The starting design is a helical minibinder of 84 residues, set against thymidylate synthase from Croceibacter. It lays its fourth helix along a target helix and the neighbouring strand. Every structure and binding outcome here is a prediction, with no measurement behind it.

Target: MFKKIDYGFATLELTEHYSFVNLKENCNMTLEQSKDVLNHFGKRKYVIIVDRKEETTIDLKSYKLANPKQVIGIAIVSKAEKIFDQLIKEQRLFKNSFAFFKTVDEAKDWAESFVERYG

Starting binder: SREARLDYLRDLARQAEGLGEDDGDEREQIAESALRVVEAGSIPPEDREALKEEIQELMESFSEPARKAAFLILSAIDRAAAAQ

Binder F71 sits among the target's F84, L87, I88, Q91, F98 and F100, with binder L72 alongside. Binder S75, D78 and R79 hydrogen-bond to the target strand's backbone, while binder R27, E28 and E60 form salt bridges with target E81, K102 and R92, respectively. Each step mutates the reference, meaning the best design so far.

How does the E64K, F71Y, A82G variant compare with the reference in affinity?

Prediction: It falls short. Binder K64 turns a like-charge pairing with target D85 into a salt bridge, which looks helpful. But Y71 loses touch with target F98, and G82 gives up alanine's snug fit against target S113 and F114. The lost packing may outweigh the better charge match.

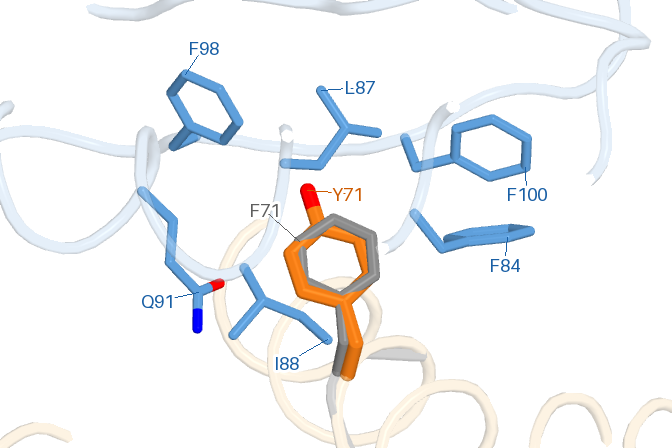
F71Y beside target F84, F98 and F100, with the old side chain gray, the new one orange and target residues blue. Only one of the repeated predictions is pictured each time, with dashes for its possible hydrogen bonds; the text goes by what most predictions agree on, which may be fewer bonds.

What do E28D, L74I and S75R do to recognition of the target?

Prediction: Recognition suffers badly. The variant cannot be placed reliably, so its contacts are unknown. Binder S75 bonded to the backbone of target F100, and arginine may be too bulky there, though the other mutations could contribute.

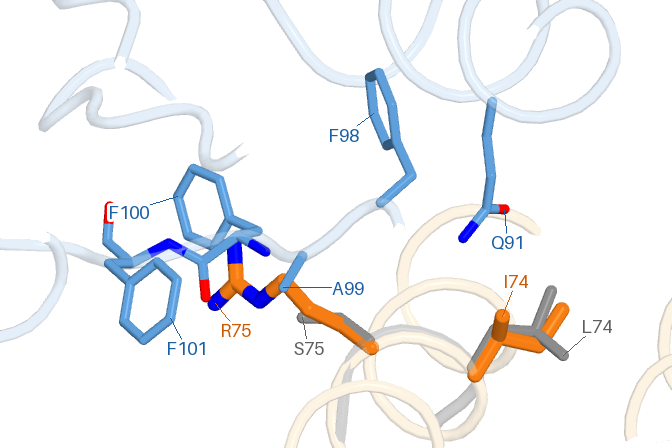
S75R and L74I near target Q91 and F100, with the variant laid onto the earlier design's pose.

Do Q56M, F71W and A81G leave the binder binding better or worse?

Prediction: Worse. Binder W71 keeps the hydrophobic contacts and adds a hydrogen bond to target Q91. However, M56 loses the backbone bond to target R92, binder E60 loses its bridge there, and G81 bonds to target S97 instead of Y118. No single mutation can be blamed.

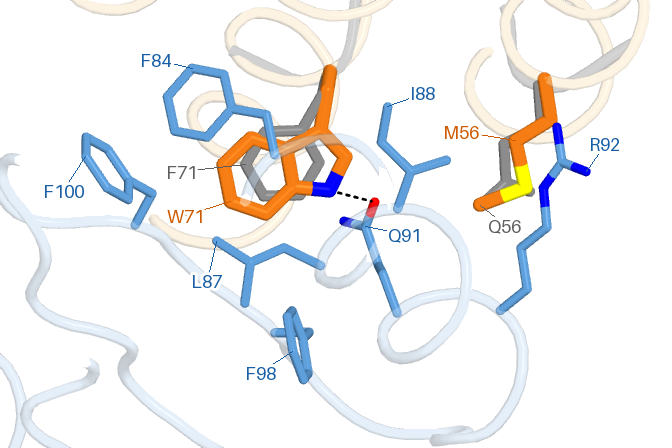
F71W and Q56M near target F84, Q91, R92 and F100.

Would E49F with L74I make the binder bind any differently?

Prediction: Yes, more strongly. Binder position 49, in helix 3, has no lasting hold on the target before or after, and I74 rests against target Q91 as leucine did. Binder E28 is no longer close to the like-charged target E81, which may help. Both mutations enter the reference.

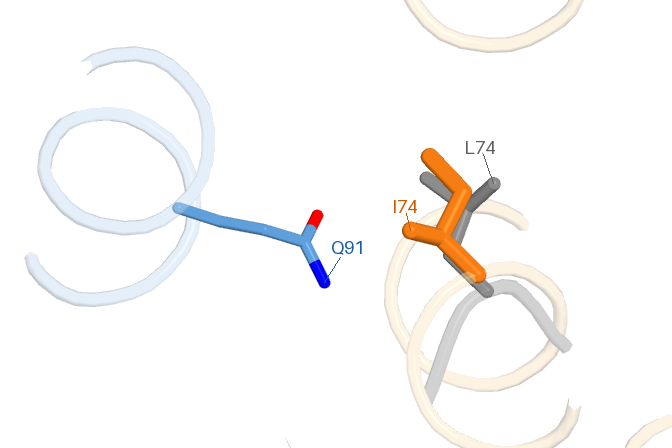
L74I beside target Q91.

How does D22G measure up to the reference?

Prediction: It outperforms the reference and is carried forward. This binder loop position stays clear of the target, and binder A83 even loses a backbone bond to target R117, so contacts do not explain the gain. Glycine may simply suit the turn.

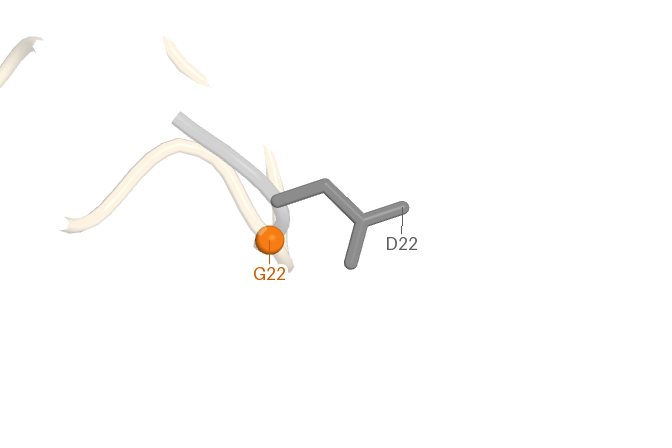
D22G, with no target residue close enough to draw.

What is the effect of Q84H on recognition?

Prediction: Recognition looks essentially the same. The binder's last residue bonds to target R117 through the backbone, which histidine presumably does as well as glutamine. Binder A81 gains contact with target Y118, but the reference keeps Q84.

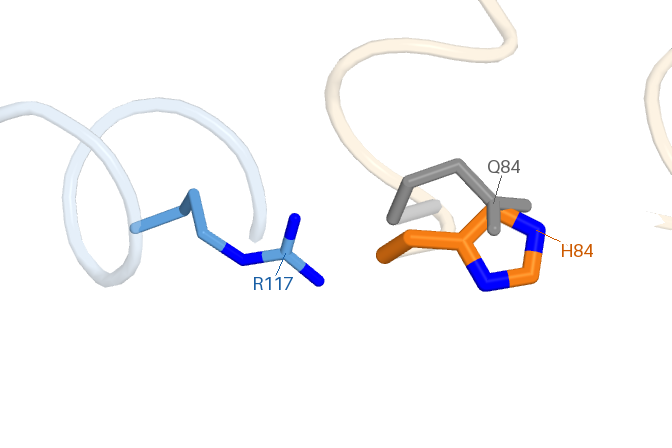
Q84H beside target R117.

Is binding better or worse with S75M and D78H?

Prediction: Far worse. No dependable binding arrangement emerges. Binder S75 and D78 hydrogen-bonded to the backbone of target F100 and F98. An exposed strand edge needs polar partners at close range, and these larger side chains probably fit it poorly.

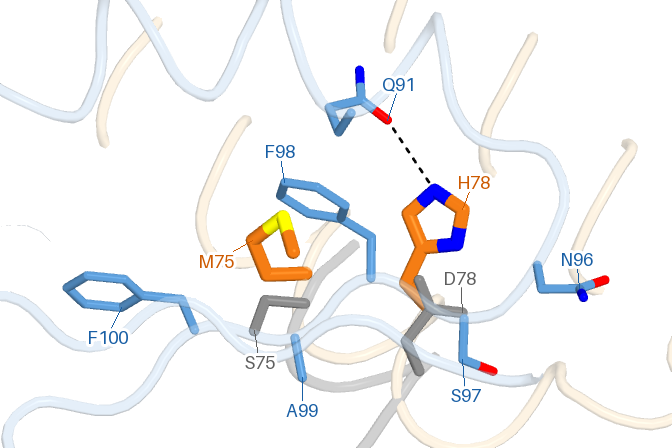
D78H and S75M along target S97, F98, A99 and F100.

Would L72R, R79Y and Q84E change how the binder binds?

Prediction: Yes, it binds much more weakly. Its position on the target becomes uncertain. Binder L72 lay against target F84 and F100, an unwelcoming place for a charge, and tyrosine cannot reproduce the reach and bonding of R79 along the target strand. Either could be responsible, and Q84E is not tested separately.

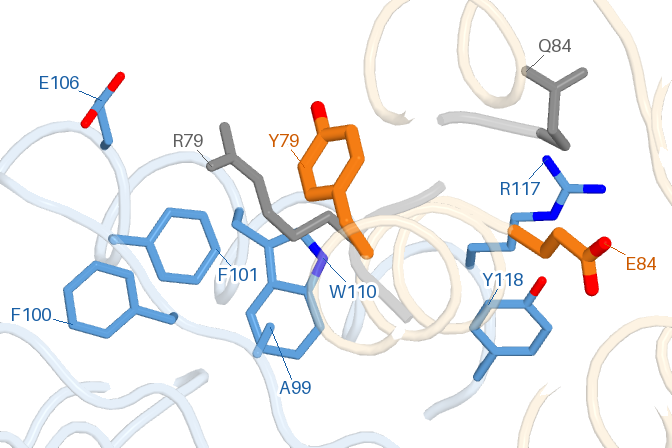
R79Y and Q84E near target F101, W110 and R117, with the variant laid onto the earlier design's pose.

Where does the Q56E, K68A, I74L variant stand against the reference?

Prediction: It falls short. Binder A68 still touches target F84 but cannot keep the salt bridge that lysine makes to target E81 in the reference. Binder E56 loses the backbone bond to target R92, and L74 only grazes target Q91. A new bridge from binder R67 to target D85 apparently fails to compensate.

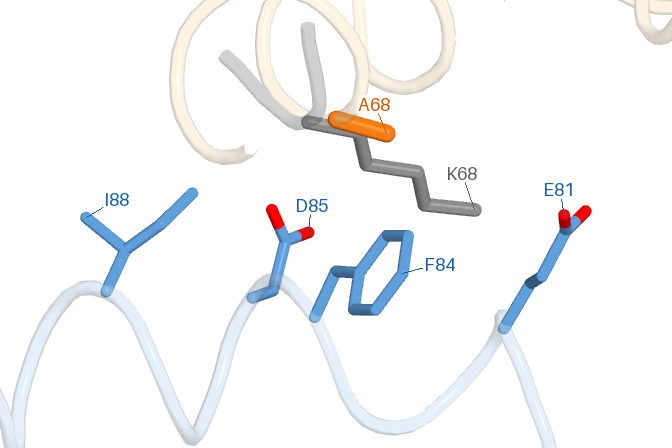
K68A near target E81, F84, D85 and I88.

How do R27E, R48A and L72T affect recognition?

Prediction: Recognition suffers greatly. Reversing the charge at binder position 27 removes the bridge to target E81, and the small, polar T72 no longer reaches target F84 and F100. Binder R48 only brushed target Y118, so the other two losses seem likelier causes.

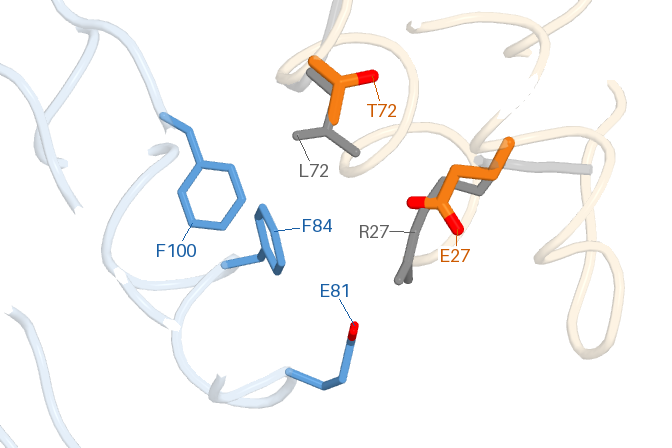
L72T and R27E near target E81, F84 and F100.

Does A81F leave binding better or worse?

Prediction: Better. Binder A81 touched target F114 and made a backbone bond to Y118, whereas F81 makes one to target S97. Binder A80 and A82 take up contact with target Y118, while binder R79 loses its bond to target F100. The helix end seems to resettle, with no obvious source for the gain. F81 joins the reference.

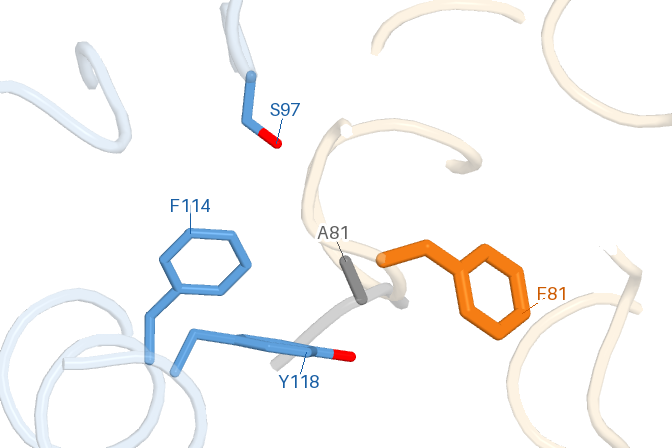
A81F near target S97, F114 and Y118.

Would R67Y make any difference to binding?

Prediction: Yes, it weakens it. Binder R67 hardly reached target I88, while tyrosine lies against it and hydrogen-bonds to target D85. Added contacts therefore do not guarantee a gain. Losing a positive charge near the acidic target D85 may be the cost.

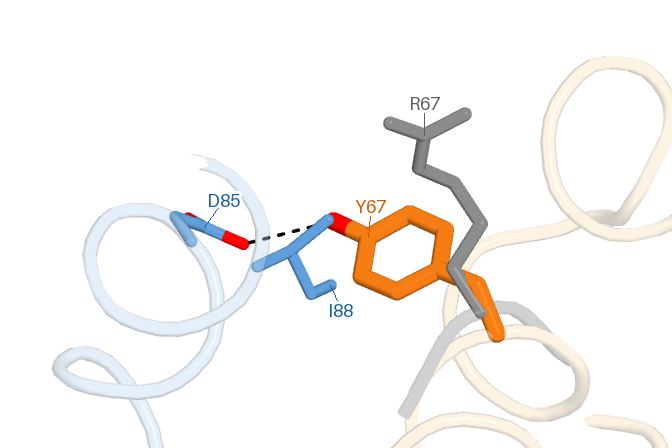
R67Y beside target D85 and I88.

How does the Y8K, V38A, F81A variant compare in affinity?

Prediction: It outperforms the reference and replaces it. Binder positions 8 and 38, in helices 1 and 2, lie off the interface. Restored A81 bonds through the backbone to target Y118 again, binder R79 regains its bond to target F100, and binder D78 adds bonds to target S97 and W110. Since phenylalanine helped earlier, alanine cannot simply be credited, and the distant mutations may matter.

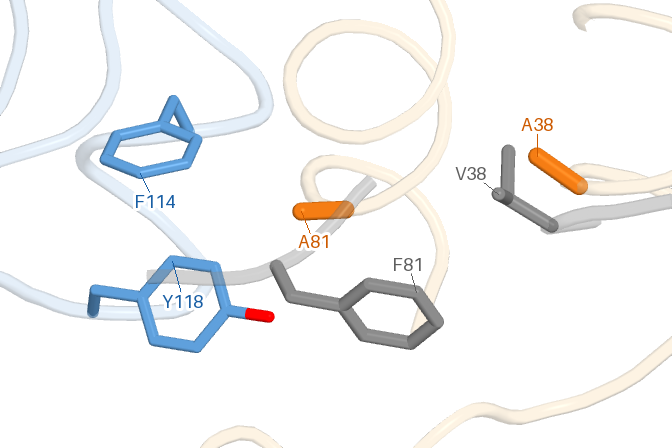
F81A and V38A, shown with target F114 and Y118.

What does R48F do to recognition?

Prediction: Recognition suffers. Binder R48 only skimmed target Y118, and phenylalanine finds no stable partner. Binder F71 and R79 lose their hydrogen bonds to target Q91 and F100, suggesting that a peripheral mutation can shift the main helix.

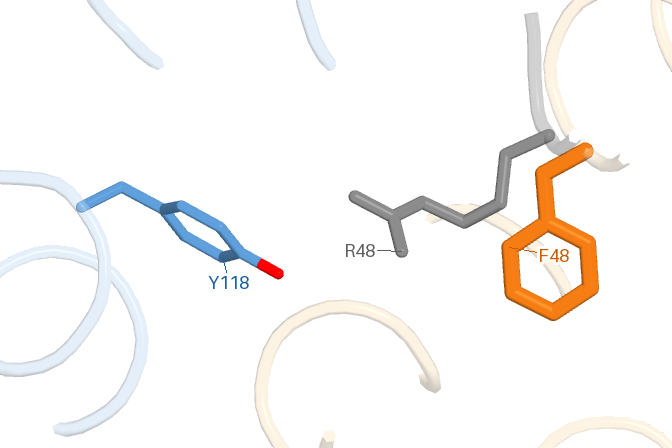
R48F near target Y118.

With K52N, F71Y and R79K, does the binder hold the target better or worse than the reference does?

Prediction: Much worse. Binder K79 keeps its contacts with target F100 and F101, but lacks arginine's bridge to target E106 and backbone bond to W110. Y71 keeps its packing yet loses the backbone bond to target Q91, and N52 gives up a faint contact with target S97. These conservative changes plausibly add up.

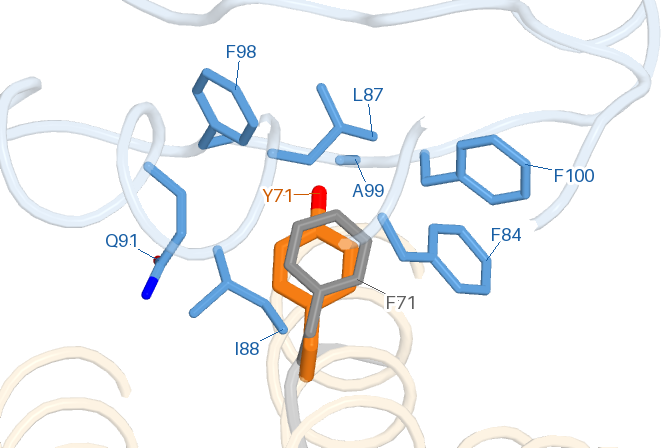
F71Y among target F84, Q91, F98 and F100.

Would the binder bind differently with E28Y, R48F and L72Y?

Prediction: Yes, far more weakly. Binder Y28 forfeits the salt bridge to target K102. Y72 still meets target F84 and F100, but binder F71 loses contact with F84, perhaps crowded by the new ring. R48F, already unfavorable alone, again loses the light touch on target Y118.

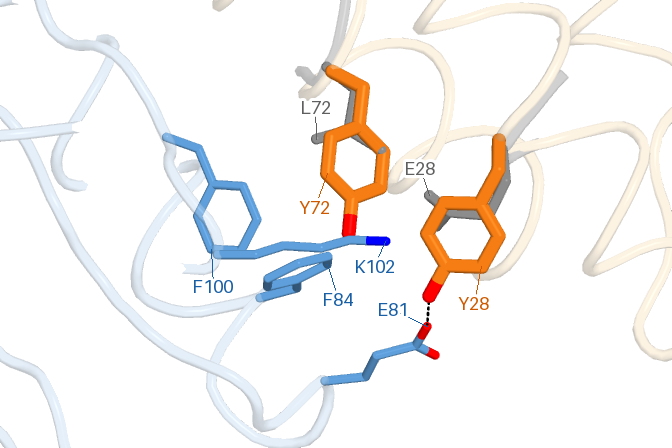
L72Y and E28Y near target E81, F84, F100 and K102.

How does the R27W, R67Y, R79V variant fare against the reference?

Prediction: It falls short. Binder W27 loses the bridge to target E81. V79 still touches target F101 and keeps the backbone bond to W110, but has no polar side chain for F100 or E106. Y67 again engages target D85 and I88, which did not help on its own.

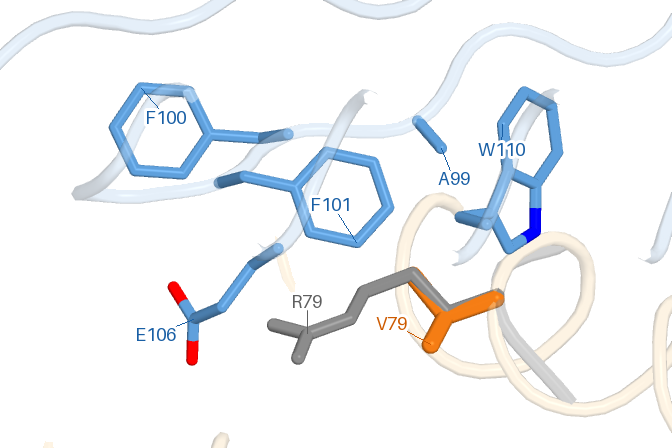
R79V near target F100, F101, E106 and W110.

What effect does A69I have on recognition?

Prediction: Recognition suffers. Neither side chain at binder position 69 engages the target, yet nearby binder L72 loses contact with target F84. The branched isoleucine may disturb how helix 4 sits within the binder.

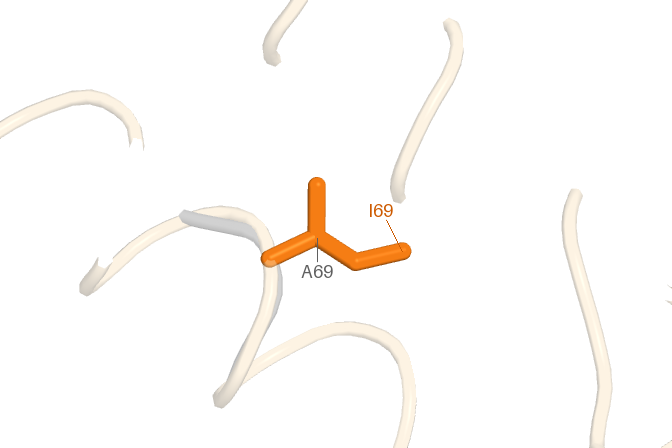
A69I, with no target residue near enough to draw.

Does F71Y alone leave binding better or worse?

Prediction: Worse. Binder Y71 loses contact with target F98 and the backbone bond to Q91, and binder R79 loses its bond to target F100. Binder Q56 gains a hydrogen bond to target Q91, apparently too little in return. The added hydroxyl seems ill suited to this largely hydrophobic site.

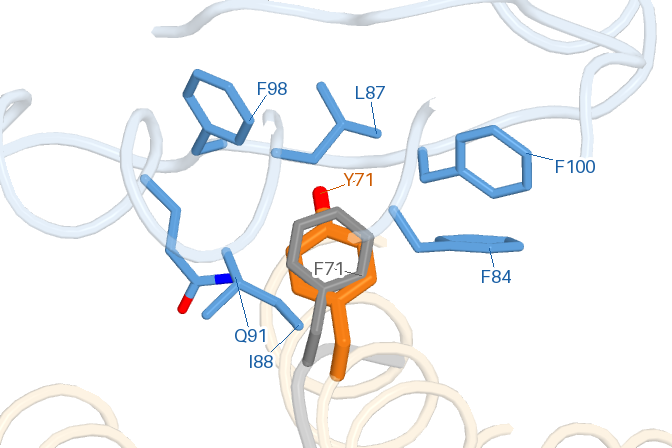
F71Y among target F84, L87, I88, Q91, F98 and F100.

The best design overall comes from the Y8K, V38A, F81A step. It differs from the start by Y8K, D22G, V38A, E49F and L74I, and is predicted to bind far better, with a confidently modelled interface.

Final binder: SREARLDKLRDLARQAEGLGEGDGDEREQIAESALRVAEAGSIPPEDRFALKEEIQELMESFSEPARKAAFLIISAIDRAAAAQ

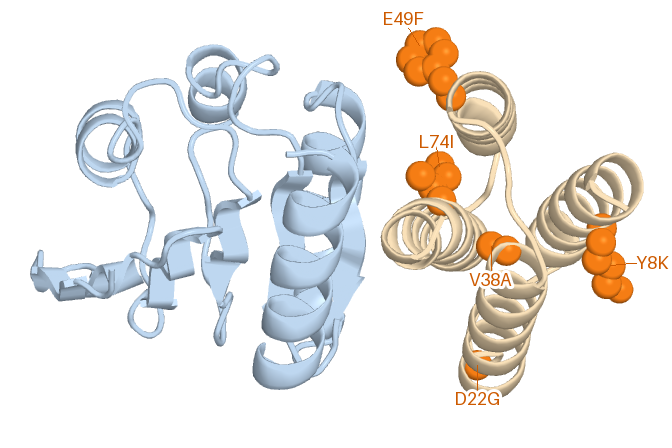
The final complex, with the target pale blue, the binder pale orange and side chains that differ from the start as orange spheres.

What does this target want from a binder? The predictions favor phenylalanine at binder position 71 and leucine at 72, covering the hydrophobic patch around target F84 and F100, with isoleucine at 74 against target Q91. Along the target strand, they favor compact polar residues, binder S75 and D78, followed by binder R79, which reaches both the backbone of target F100 and the charge of target E106. At the rim, they favor complementary charges: binder R27 and K68 for target E81, binder E28 for target K102, and binder E60 for target R92. Much of this evidence comes from combined mutations, so individual shares remain uncertain.

The predictions argue against tyrosine at binder positions 67 and 71, phenylalanine at 48 and isoleucine at 69, each unfavorable alone. More tentatively, they discourage polar or bulkier residues at 72, large ones at 75 and 78, and replacing R79. Among the retained mutations, only L74I touches the target, so the predictions favor preserving the central contacts while exploring the scaffold that holds them in place.